# Editing a nanobody against the copper chaperone PCu(A)C

This site on the bacterial copper chaperone PCu(A)C presents two kinds of surface. Its strands carry flexible, oily methionines among valines and histidines, while an adjoining loop combines rigid prolines with polar groups. A binder has to cover the nonpolar surface without leaving buried polar atoms short of partners.

Target sequence: MRNTMKYLLGFCLAFCFSSVSYAELTVSKGHVRAVPPGQKVSVAYMTLTNNTASDIVLSGAQSPDFMSVNLHRTANIDGIMTMRAQDELRIEPSQSITLAPGGLHWMLMGLKGELKITDQVPITLIFADGSQQQLSLVVKALVN

Starting nanobody sequence: EVQLVESGGGLVQAGGSLRLSCVASGIISGILFMAWYRQPPGNERDWVATIFDDYIDYADSVKGRFTVSRDNAKNTLYLQMNSLEPEDTATYYCWDLFKAIWGQGTLVTVSS

Predicted complex (target, then binder):
């Protein structure tokens, strides 16, 4: 009778708590480019900093103001500037990656309304681990 | 120092065709993200068409009649305008998203 309690205590000690490490980036200088009326496509720029101890893998984004939000990279291929879709972005511990003209950017497609200077655009970052991060980006006329 | 220069405007009868050009001068090569706009006399600028990489989109009023194309070696954006109507009379502008600049415009007049 008393020997069965020892086996139950041993089973309880194997109880593992999985700590889910939520991806979180420090986002700075985030903004959406204002566009002339009627335009349905814009871009967003920001600086992404990983202040955590683990790699962060950014797999996508979305916004209720657009039909789609996709990461792109501008590249010089044989002397001609082109754009390429970027499926994922890996950000190592202590790394900062700047999305800026001539490089990486969020392509914002299918604008559902207008983008007025000083408006706030809600953006949700989506990470490969399934976690999300909410942003609010100001609309600006020019990149600073 | 980057400039956009439109050309190819002129007077054409209804049903006619014109081809507009927009030459991007300066330090860059290639058309990444550009658009055509037009401003009818006494009105606001209206969106006509956008080209971004392989994505091309048109305003409903010009769809099927206007075609955008580019020649990256010449840094030139084109607007082929067919089946022109008097309502297409406007000054036509090209616009570059990344540089946030406009061209000077080229006048298209479509007579009845």

All structures and binding effects here were computed, and would need confirming by experiment. Residues are numbered sequentially along each chain, not by an antibody scheme. Every edit was made in the nanobody, whose binding loops are CDR1, CDR2 and CDR3, and each variant was built from and compared with the best design so far.

## 1. F33A

In the starting design, F33 in CDR1 lay against target Q39, V41 and M107. When it was cut back to alanine, computed binding went up, and the edit was kept.

A33 made no lasting target contact, although binder D53 now touched target M83. The ring may have hindered the fit of its neighbors, which would explain how losing contacts could help.

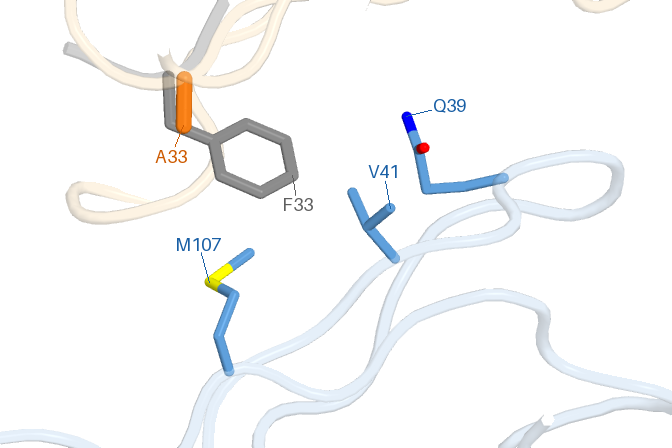
F33A is shown with the old side chain in gray, the new one in orange, and target Q39, V41 and M107 in blue. In every panel, a dashed line is a polar contact in that particular model; the text counts only contacts that most of the models share.

## 2. T50M

T50 in CDR2, which touched and hydrogen-bonded to target Q39, became methionine. Computed binding stayed about level, so threonine remained.

M50 rested on target V41 instead. Binder I28 gained contact with target M81, while binder D53 left target M83. New nonpolar contact may have offset the lost hydrogen bond.

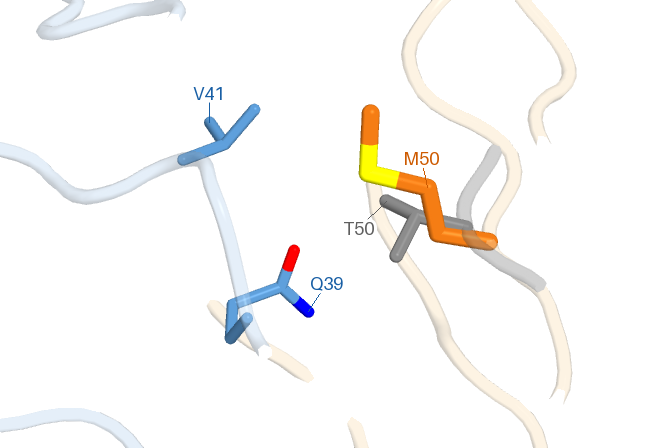
T50M is shown beside target Q39 and V41.

## 3. F52A

Alanine replaced F52, a CDR2 residue that sat against target M83, M107 and M109. Computed binding went up, making the variant with F33A and F52A the best design so far.

A52 only grazed those methionines and target V41, but binder T50 gained contact with that valine, and binder D53 formed a hydrogen bond to target H72. Aromatic rings usually suit methionine, yet removing this one probably let the surrounding loop settle more favorably.

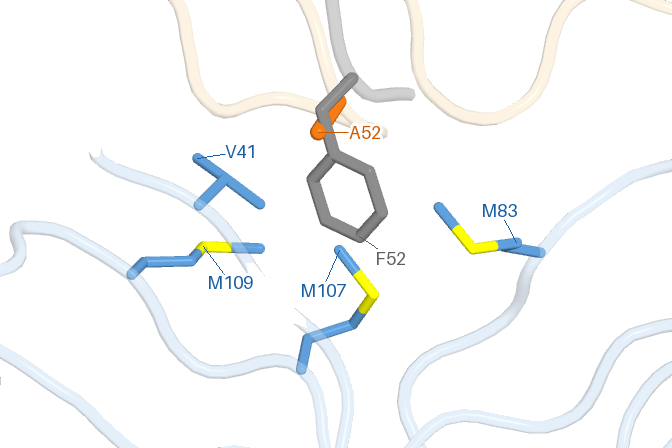
F52A is shown with target V41, M83, M107 and M109.

## 4. S29A

The backbone of S29 in CDR1 was hydrogen-bonded to the backbone of target M81. An edit to alanine left computed binding essentially unchanged and was not kept.

A29 only brushed target M81. The backbone bond had gone, suggesting that it contributed little overall.

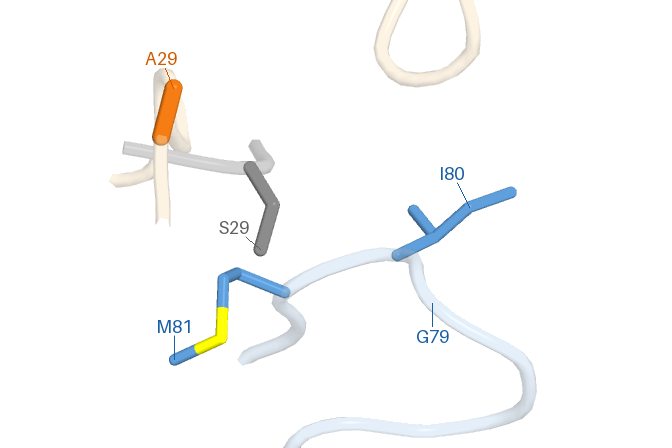
S29A is shown near target G79, I80 and M81.

## 5. W95T

W95 in CDR3 covered target V35, P36 and Q39. With threonine in its place, computed binding went down sharply, and tryptophan was retained.

T95 had no stable hold on the target. Binder Y37 also lost its hydrogen bond to the target P36 backbone, binder W47 its contact with target K40, and binder L97 its backbone hydrogen bond to target R33. The broad tryptophan ring, well suited to lying against proline and valine, probably steadied this whole region.

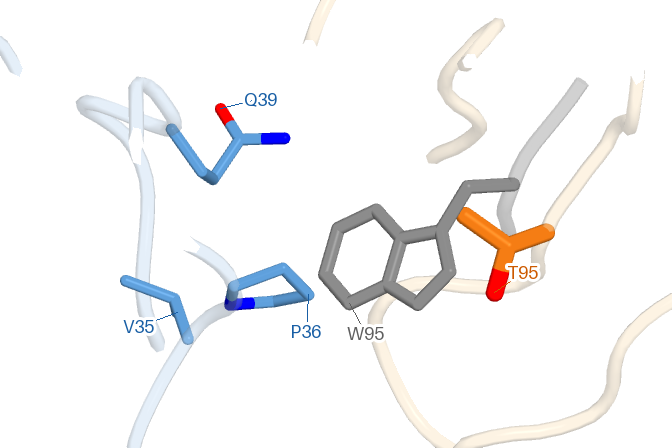
W95T is shown with target V35, P36 and Q39.

## 6. T50I

Binder T50, now touching target V41 as well as hydrogen-bonding to target Q39, was changed to isoleucine. Computed binding hardly moved, and the edit was set aside.

I50 kept only the valine contact. Binder Y37 gained a hydrogen bond to target Q39 but lost one to the target P37 backbone, and binder W47 also reached the glutamine. These neighbors may have compensated for the missing hydroxyl.

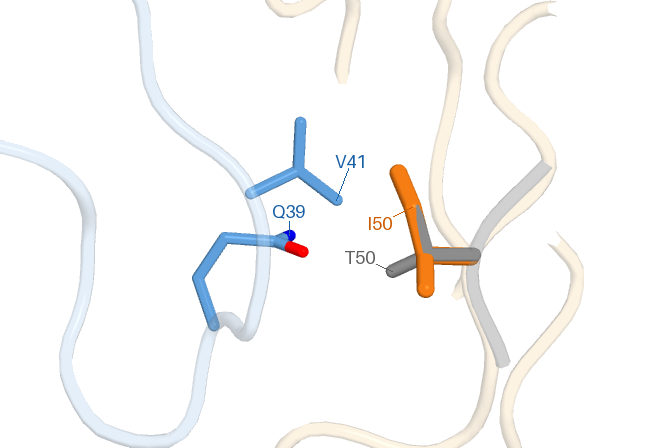
T50I is shown next to target Q39 and V41.

## 7. T50H

Histidine was tried in place of the same threonine, with its contacts to target Q39 and V41. This sent computed binding down steeply, so T50 stayed.

H50 still hydrogen-bonded to target Q39 and touched target K40 and V41, so the contacts alone do not explain the drop. A rigid, polar ring may be hard to accommodate where methionine and isoleucine fitted.

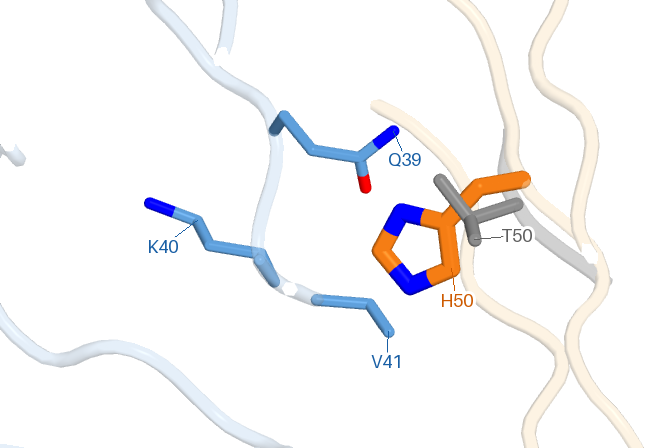
T50H is shown among target Q39, K40 and V41.

## 8. D57Y

D57 in CDR2 formed a salt bridge with target K40. Changing it to tyrosine made no clear difference to computed binding, and aspartate was retained.

Y57 lay against target K40 and V41, while binder Y55 lost contact with that valine. The exchange of a charge pair for surface contact appears to have been roughly even.

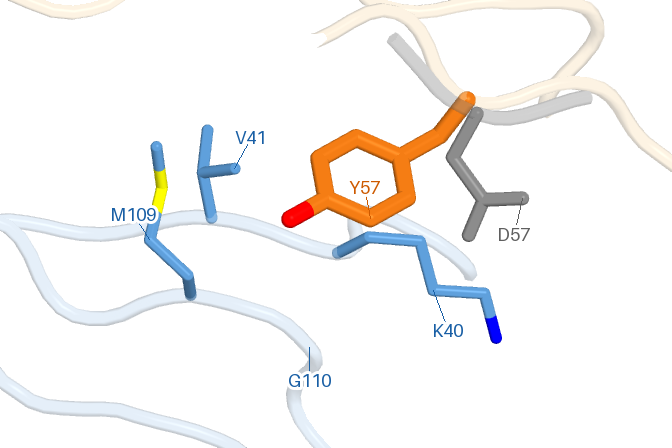
D57Y is shown with target K40, V41, M109 and G110.

## 9. D53S

Serine replaced D53 in CDR2, which hydrogen-bonded to target H72 and touched target M83. Computed binding held steady, and the edit was not carried forward.

S53 scarcely reached either residue. The aspartate's contacts had appeared alongside the earlier gains, but this result suggests that they were not the main cause.

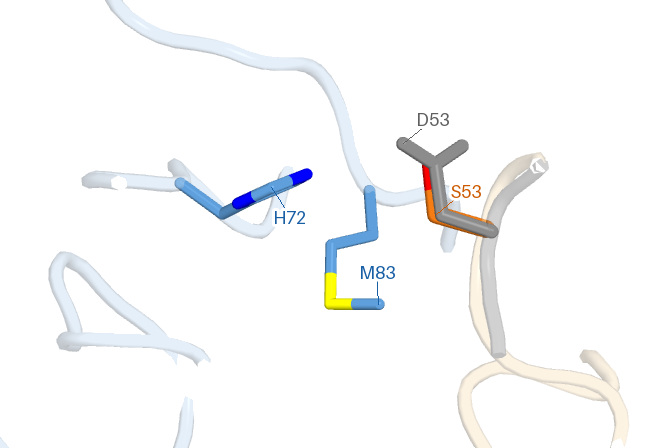
D53S is shown beside target H72 and M83.

## 10. Y55I

Y55 in CDR2 rested on target V41 and M109. The isoleucine variant had about the same computed binding and was not adopted.

I55 kept only the methionine contact. Binder T50 also left target V41, and binder D53 lost its hydrogen bond to target H72, so these interactions seemed dispensable.

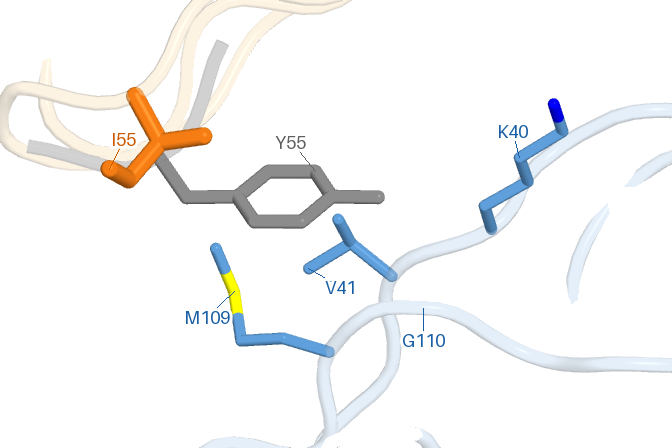
Y55I is shown with target K40, V41, M109 and G110.

## 11. S29G

Binder S29, with its backbone bond to target M81, was reduced to glycine. Computed binding was again similar, and serine stayed.

G29 made only faint contact with target M81, and binder W47 lost contact with target K40. As with alanine, the backbone bond appeared to matter little.

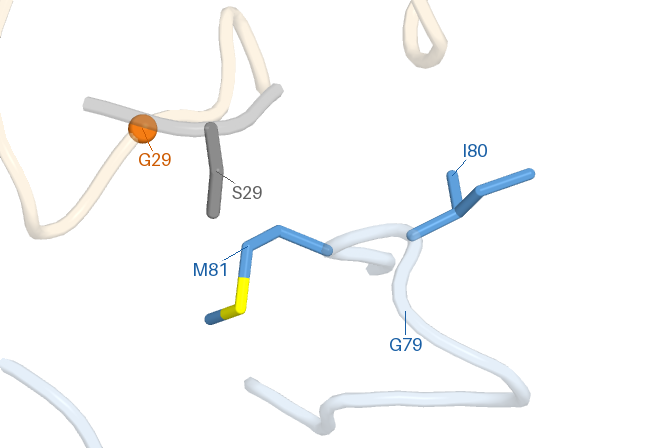
S29G is shown near target G79, I80 and M81.

## 12. D57M

Methionine took the place of binder D57, the salt-bridge partner of target K40. No real shift in computed binding followed, and the edit was dropped.

M57 lay against the lysine. Binder Y55 gained a hydrogen bond to the target G110 backbone, while binder T50 and D53 lost packing against target Q39 and M83, respectively. With both uncharged replacements tolerated, the salt bridge looked optional, perhaps because water competes for such charges.

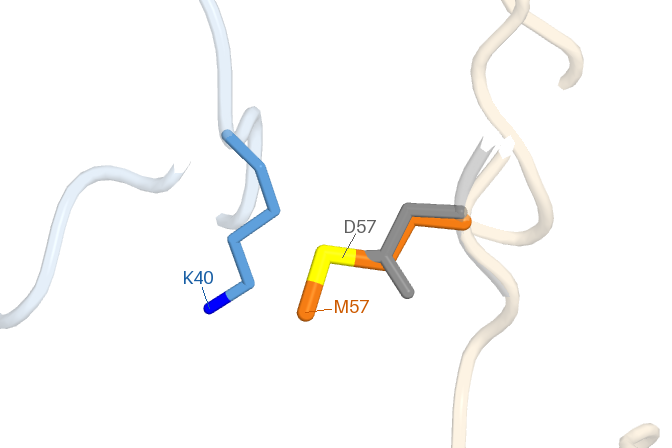
D57M is shown next to target K40.

## 13. L32Y

L32 in CDR1 stretched across target M81, T82 and M83. On changing it to tyrosine, computed binding went down, so leucine was kept.

Y32 touched only target M83, and binder D53 lost its contacts with target H72 and M83. The compact, branched leucine probably fitted this methionine-rich strand better than a longer ring with a polar tip.

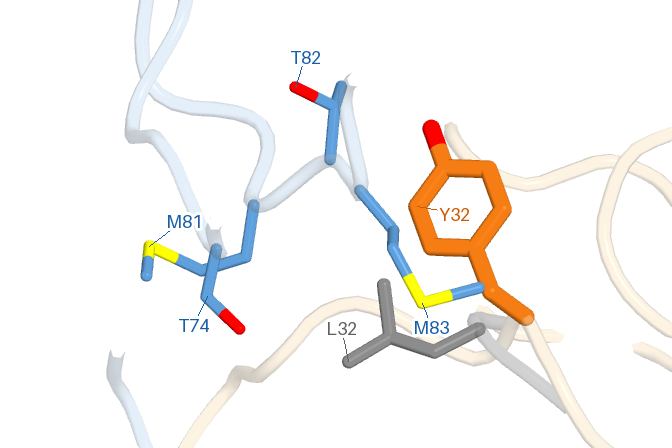
L32Y is shown with target T74, M81, T82 and M83.

## 14. T50G

Glycine removed the side chain through which binder T50 met target Q39 and V41. Computed binding remained much the same, and the best design so far stood.

G50 had no persistent target contact. Binder A52 and Y55 gained contact with target V41 and K40, respectively, while binder D53 left target M83. Since this position could do without a side chain, histidine's penalty more likely arose from what it added.

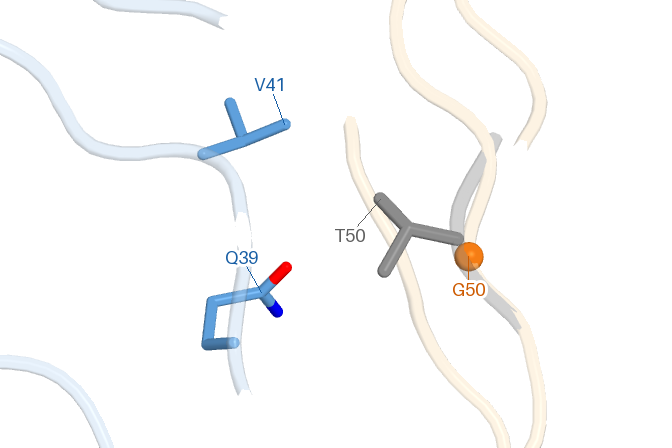
T50G is shown beside target Q39 and V41.

## 15. Y55A

Binder Y55 was shortened to alanine, removing the ring that touched target V41 and M109. This had little effect on computed binding and was not kept.

A55 just skimmed target M109, while binder A52 picked up target V41. Together with the isoleucine variant, this suggested that no aromatic ring was needed here.

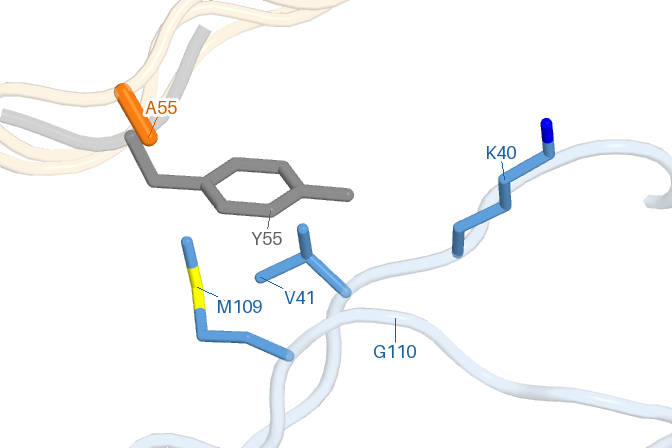
Y55A is shown among target K40, V41, M109 and G110.

## 16. A100M

A100 in CDR3, which touched target L142, was lengthened to methionine. Computed binding went neither clearly up nor down, so alanine remained.

M100 kept that contact and also reached target R33. The extra contact may have only repaid the cost of restraining a flexible side chain.

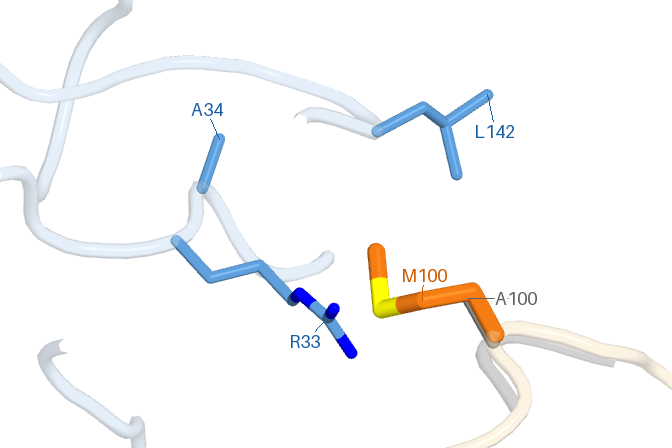
A100M is shown with target R33, A34 and L142.

## 17. G30Y

G30 in CDR1 made only glancing contact with target I80 and M81. Tyrosine there left computed binding about where it was, and the edit was not adopted.

Y30 settled against target M81, while binder W47 lost contact with target K40. Covering more of this methionine apparently brought no net benefit.

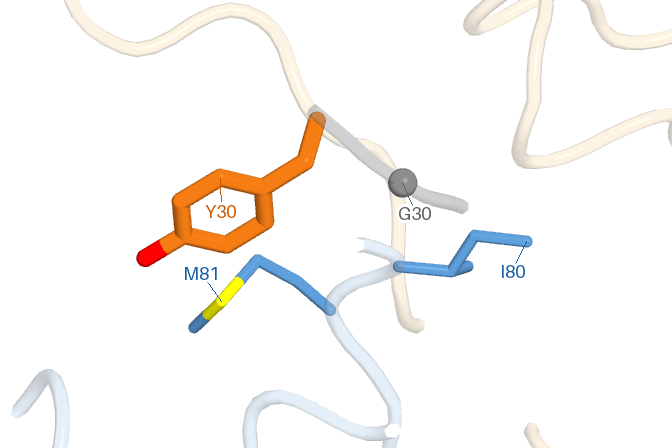
G30Y is shown near target I80 and M81.

## The resulting design and what this target favors

The best design overall carried F33A and F52A. Its computed binding was up from the start, and its interface was predicted with confidence.

Final nanobody sequence: EVQLVESGGGLVQAGGSLRLSCVASGIISGILAMAWYRQPPGNERDWVATIADDYIDYADSVKGRFTVSRDNAKNTLYLQMNSLEPEDTATYYCWDLFKAIWGQGTLVTVSS

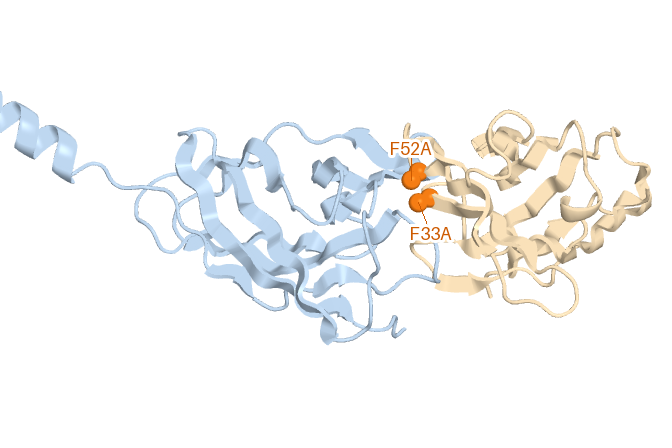
The whole final complex is shown with the target in pale blue, the binder in pale orange, and the side chains changed by F33A and F52A as orange spheres.

The predictions favor a broad aromatic side chain at binder position 95, against target V35, P36 and Q39, and a compact aliphatic one at binder position 32, along target M81 to M83. Each preference rests on a single replacement. Binder Y37, W47 and W102 also met the target's proline-containing loop, while binder L97 and F98 covered target V43 and made backbone hydrogen bonds to target R33. These residues were never edited, so their importance is inferred from the model alone.

At binder positions 33 and 52, facing the region around target V41 and M107, the predictions favor small alanine over phenylalanine. Binder positions 29, 30, 53, 55, 57 and 100 tolerated the replacements tried without clear gain, and position 50 accepted threonine, glycine or a nonpolar chain. For predicted binding, the choices to avoid in the binder are histidine at 50, tyrosine at 32, and shrinking W95 to threonine.